User: What is the target, and where is its site?

Expert: It is an ASCH domain-containing protein from Actinomycetes. The site spans helices, strands and loops, mixing charged, aromatic and aliphatic side chains.

User: Here is the target: MTQDALEPLSVLPRGEFAFPGPLRDALVTAILNGTKTTTTSLLAEYPHGYKPQEDVGNLEAVLDSHDNVVCVIRTTEVQVCRLADVNDEHALAEGEGYADASEWRAGHEQFWRSPEFVDYIGEIDINDDTQVVCQCFAVDGRYLVKGLEAWDAET

And here is the starting minibinder, 70 residues long: PLTREERLRERFEAIRRMLRRLFGVSPDEAERIVAEHRDEFAGMTYREIERFVDREYGLPVDAGRRLARR

How should I read the results?

Expert: All structures and outcomes here are computed predictions, untested by experiment. Each round is compared with the working design, the best so far, and every swap is in the binder.

User: Would Arg65Trp with Leu67Lys help or hurt the interaction?

Expert: Neither, really, in the predictions. The start has no reliable placement on the target. In the variant's C-terminal tail, Trp65 hydrogen-bonds to the backbone of target Glu45 and rests against Tyr46 and Pro47, while binder Lys67 also meets target Tyr46. These contacts bring no clear advantage, so the start stays.

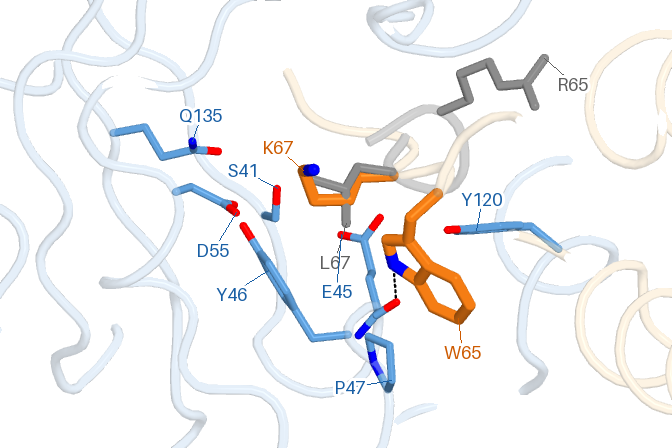
Arg65Trp and Leu67Lys, with old side chains gray, new ones orange, and target residues including Glu45, Tyr46 and Pro47 blue. Each close-up shows one of several predicted models, with close polar atoms joined by dashes; a bond that most other predictions lack is treated as absent in the text.

User: Is the Arg69Lys variant going to bind worse?

Expert: No, it is predicted to bind about equally. The tail keeps its positive charge, but neither version docks convincingly, leaving no contacts to compare. The swap is dropped.

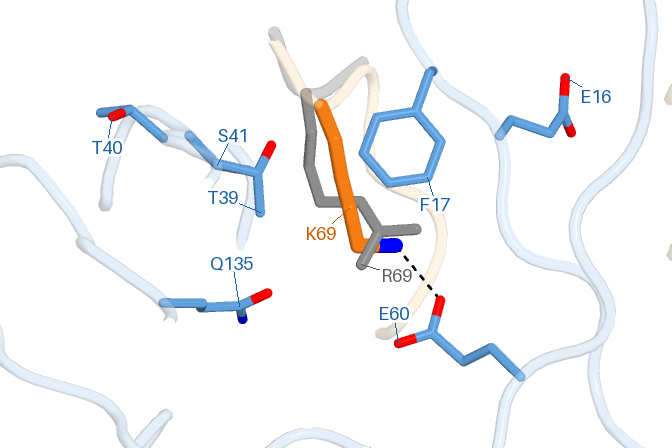
Arg69Lys near target Glu16, Phe17 and Glu60.

User: Is Arg66His with Arg70Gln an improvement or a regression?

Expert: A predicted improvement, and both swaps are kept. The binder now has a defined placement, with a backbone hydrogen bond linking His66 to target Tyr120. Gln70, the last residue, nestles among target Leu23, Leu27, Glu96, His108 and Phe111, its backbone bonding to Lys36, Thr39 and Thr40. A shorter, neutral side chain plausibly suits this partly hydrophobic pocket, though the round doesn't separate the swaps.

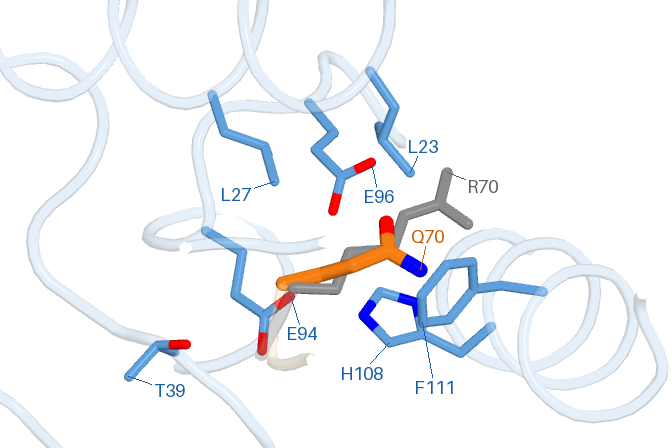
Arg70Gln among target Leu23, Leu27, His108 and Phe111.

User: What would you anticipate from Gly64Lys with Gln70His?

Expert: Essentially no change in predicted binding, so neither is adopted. Gly64 only grazes target Asp55, and lysine there finds no lasting partner. His70 retains much of glutamine's packing and hydrogen-bonds to target Glu96, but loses Leu27 and Thr39. The pocket seems to tolerate another medium-sized polar residue.

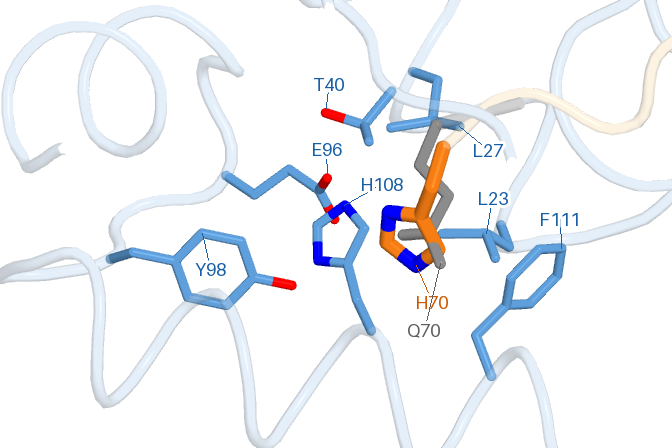
Gln70His near target Leu23, Glu96, His108 and Phe111.

User: Assuming Arg69Ala were built, would it beat the working design?

Expert: Probably not; it is expected to fall short. Arg69 forms a salt bridge with target Glu60, lies against Phe17, Thr39 and Ser41, and bonds to the backbones of Glu16 and Ala18. Alanine has neither the reach nor the charge, and the binder's placement becomes uncertain. Arg69 looks like an anchor, and it stays.

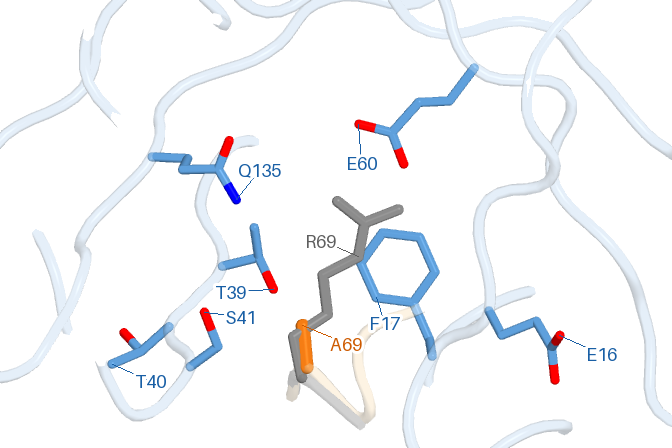
Arg69Ala near target Phe17, Thr39, Ser41 and Glu60.

User: Up, down, or flat: how does Arg47Trp with Leu67Tyr affect binding?

Expert: Down, by prediction, so both are discarded. Arg47, in the binder's third helix, hydrogen-bonds to the target backbone at Ala44, Tyr46 and Tyr120, while binder Leu67 leans on target Glu45 and Tyr46. The variant has no dependable docking. The bulky rings may fit poorly, but either swap could be responsible.

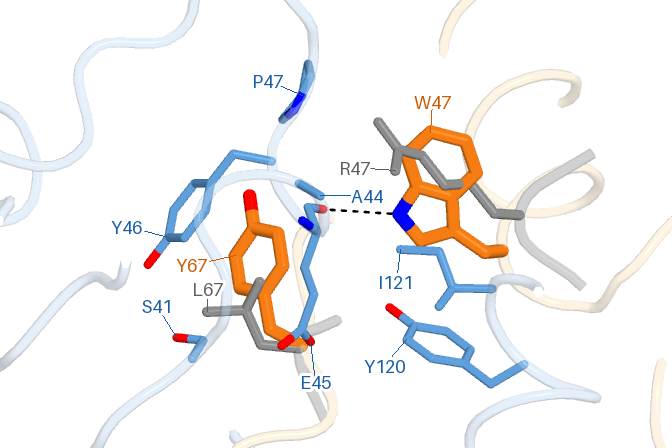
Arg47Trp and Leu67Tyr near target Glu45, Tyr46 and Tyr120.

User: Would Arg11Lys, Arg21Gln, Asp62Glu and Arg69Lys together help or hurt?

Expert: Hurt, as modelled, and none is kept. In the first helix, Arg11 pairs with target Asp119, and Arg21 with target Glu16 and Asp67. Binder Asp62 merely brushes target Pro13. After the swaps, no clear placement remains. Lysine may be unable to reproduce Arg69's network, which draws on a broad guanidinium group, but the other swaps could contribute.

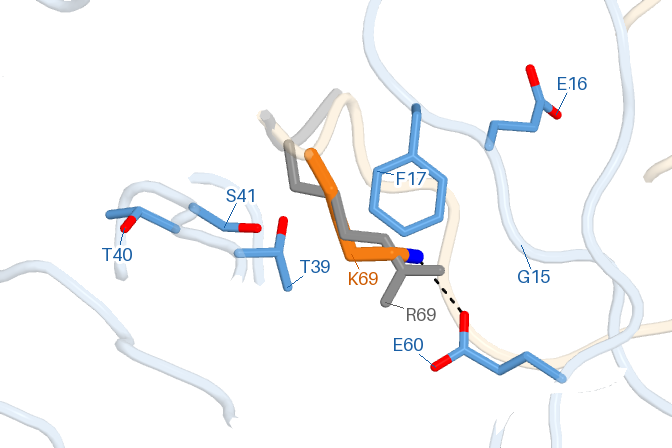
Arg69Lys beside target Glu16, Phe17, Thr39 and Glu60.

User: Is a variant with Arg20Gln, Thr45Ser, Asp54Glu and Gln70Arg going to bind worse?

Expert: Yes, worse, the predictions say, so the working design stands. The binder's helical Arg20 and Asp54 have no regular partners, while its loop residue Thr45 touches target Ile121 and Gln70 fills the pocket. The variant's docking is unresolved. Arginine at 70 is a plausible cause, since the poorly placed start also has it, but it isn't isolated.

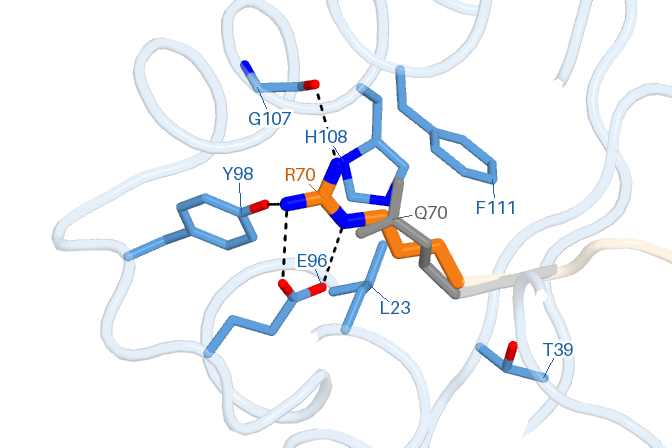
Gln70Arg near target Leu23, Glu96, His108 and Phe111.

User: Is Arg21Asn with Arg65Ser an improvement or a regression?

Expert: An improvement in computed binding, and both carry forward. Asn21 trades arginine's salt bridges for a hydrogen bond to target Asp67 and still touches Leu63, while binder Arg20 picks up a bridge to that aspartate. Ser65 gives up contacts with target Pro13 and Asp55. Salt bridges are not automatically worth keeping, perhaps because ordering and desolvating a long side chain has a cost.

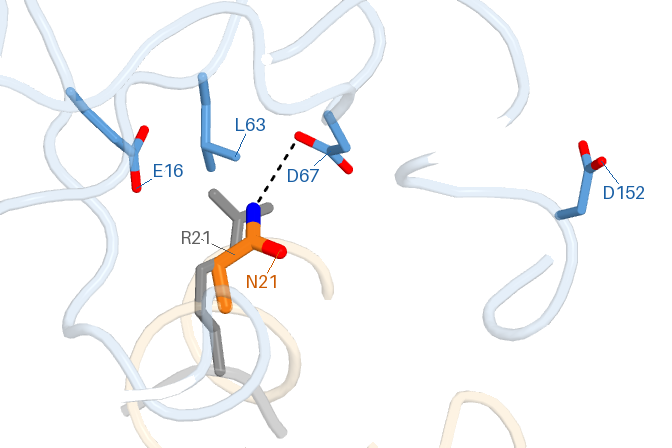
Arg21Asn near target Glu16, Leu63 and Asp67.

User: What outcome would you anticipate from Arg47Leu?

Expert: A predicted improvement, which joins the working design. Leucine loses arginine's side-chain hydrogen bonds to target Glu45 and Tyr120, but preserves the backbone bond to Tyr120 and settles against that residue and Ile121. Hydrophobic packing appears to repay the loss. Elsewhere, binder Arg17 meets target Asp67 as Arg20's bridge disappears.

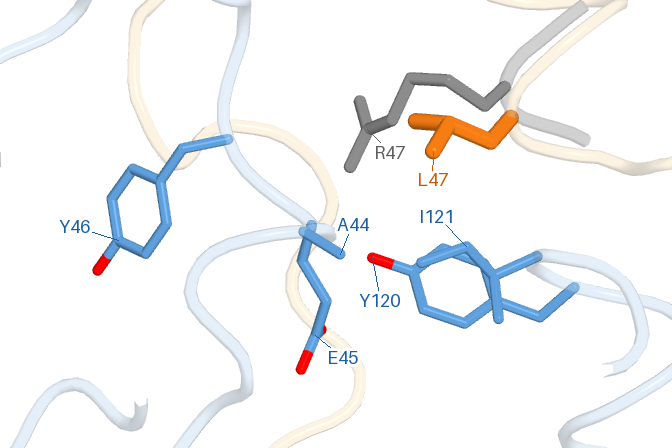
Arg47Leu near target Glu45, Tyr120 and Ile121.

User: If Glu10Arg were built, would it beat the working design?

Expert: Probably not; it falls short in the predictions and is set aside. Neither residue at this first-helix position consistently reaches the target. Binder Leu67 gains a contact with target Ser41, but that doesn't explain the decline.

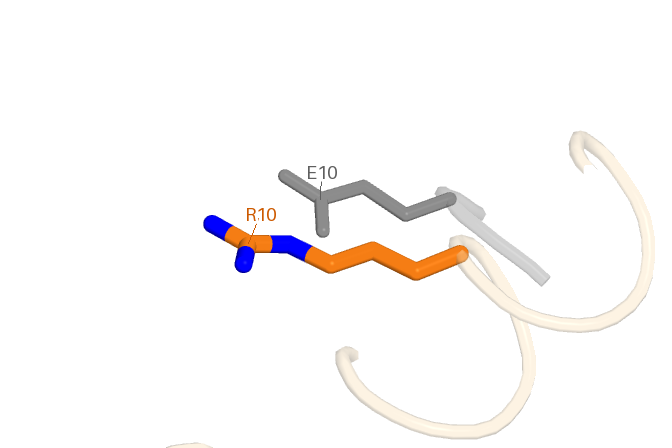
Glu10Arg, with no target residue close enough to draw.

User: Up, down, or flat for Arg69Val?

Expert: Down, as computed. Valine keeps the contact with target Phe17 and the backbone bond to Ala18, but loses the Glu60 salt bridge along with Glu16, Thr39 and Ser41. Binder His66 also lets go of target Tyr120. As with alanine, a short nonpolar side chain seems insufficient, so arginine remains.

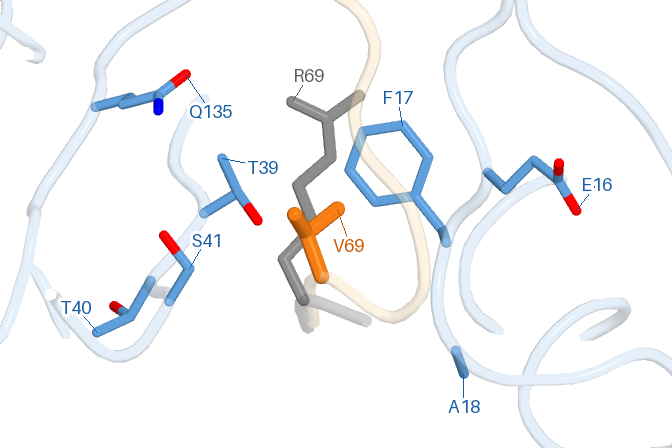
Arg69Val near target Glu16, Phe17 and Ala18.

User: Would Leu22His, Leu47Arg, His66Arg and Leu67Met help or hurt?

Expert: Help, according to the predictions, and all four are kept. In the first helix, Leu22 has no stable partner, whereas His22 touches target Arg14 and hydrogen-bonds to Glu16. Arg47 regains hydrogen bonds to the target backbone, at Ala44 and Glu45.

In the tail, Arg66 leaves histidine's partner, target Tyr120, to pair its backbone with Arg14 and Glu16, hydrogen-bond to Tyr50 and form a salt bridge with Asp55. Met67 now covers target Tyr120, in place of leucine's contacts with Glu45 and Tyr46. Binder Ala68 and Arg69 shed some contacts as well. Two swaps reverse earlier ones, so a residue's value may depend on its neighbours, but none earns individual credit.

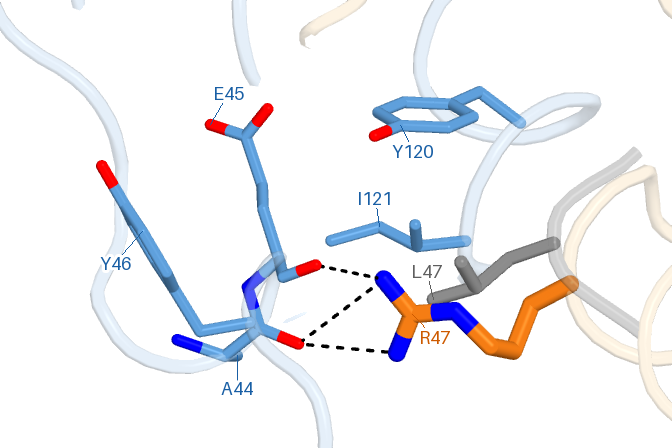
Leu47Arg near target Ala44, Glu45, Tyr120 and Ile121.

User: Is Ala14Ile going to bind worse?

Expert: Yes, predicted binding is worse, so alanine stays. Neither residue holds onto the target, yet binder Arg11 loses its bridge to target Asp119, and Arg66 its backbone bonds to target Arg14 and Glu16. Extra bulk in the first helix may shift how the binder sits.

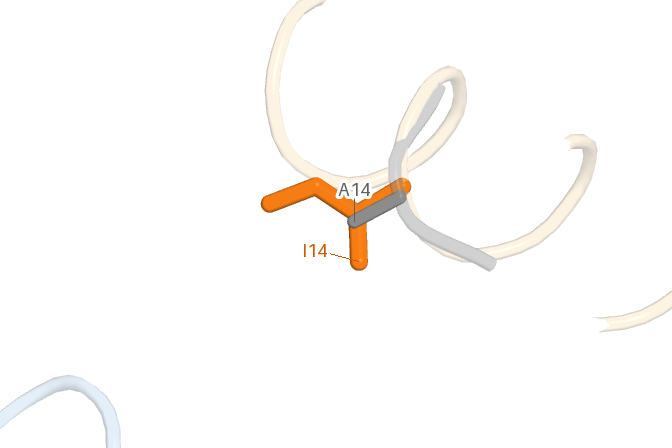
Ala14Ile, with no target residue near enough to show.

User: Is Arg20Glu with Ala68Leu an improvement or a regression?

Expert: A large predicted regression, and both are rejected. Arg20, by now paired with target Asp67 again, becomes an acid that loses the bridge and may be repelled. Ala68 tucks against target Phe19, Phe117 and Tyr120 while bonding to the backbone of Glu16. Leucine loses Phe117 and that bond, suggesting it is too large. Either swap, or both, could drive the drop.

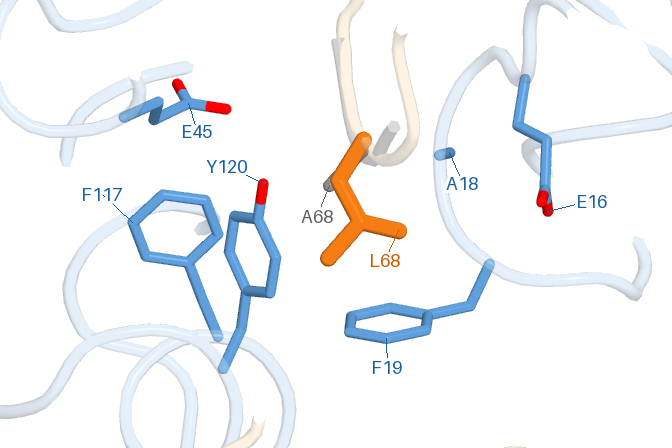
Ala68Leu near target Glu16, Phe19, Phe117 and Tyr120.

User: What would you anticipate from Arg11Lys alone?

Expert: An improvement in modelled binding, and it is kept. The salt bridge to target Asp119 becomes a packing contact, and binder Arg17 gains contact with target Pro20, though these changes don't clearly explain the gain. The same swap belongs to an earlier losing group, so a group's result need not hold for each member.

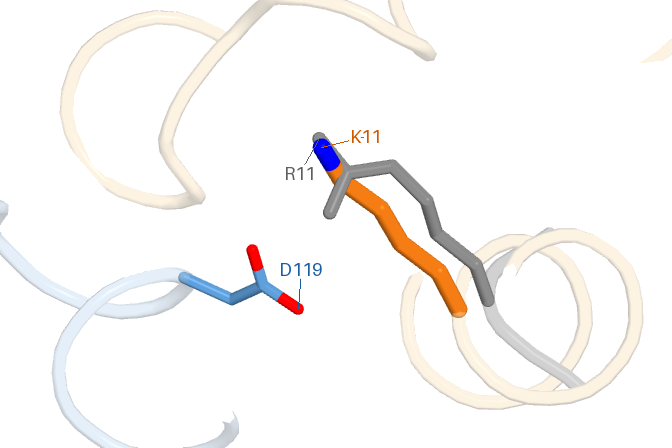
Arg11Lys beside target Asp119.

User: Which design is best overall?

Expert: The current working design: PLTREERLREKFEAIRRMLRNHFGVSPDEAERIVAEHRDEFAGMTYREIERFVDREYGLPVDAGSRMARQ

It differs from the start by Arg11Lys, Arg21Asn, Leu22His, Arg65Ser, Leu67Met and Arg70Gln. Its predicted binding is far better, and its interface is confidently modelled.

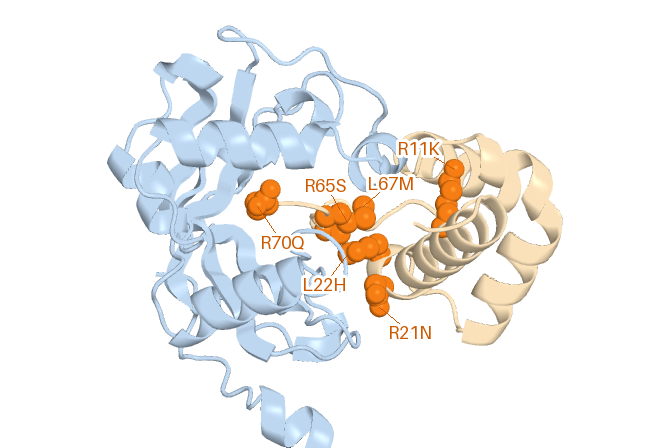
The whole final complex, with the target pale blue, the binder pale orange, and side chains that differ from the start as orange spheres.

User: What does this target want from a binder?

Expert: The predictions favor a tail that hydrogen-bonds along the target backbone. Binder Arg66 reaches target Asp55, Met67 rests on target Tyr120, and small Ala68 fits against the aromatic cluster. Arg69 supplies length and charge for target Glu60, and glutamine, or perhaps histidine, at 70 occupies the pocket by target Leu23 and Phe111.

Outside the tail, they favor binder Arg17, Arg20 and Asn21 around target Asp67, His22 by target Glu16, and Lys11 by target Asp119. Binder positions 45 to 47 hold the target's Asp119 to Ile121 stretch, with arginine or leucine workable at 47.

They disfavor short side chains at 69, arginine at 10 and isoleucine at 14. Less certainly, because those swaps come in groups, they also argue against lysine at 69, arginine at 70, an acid at 20, bulk at 68, and large aromatics at 47 and 67.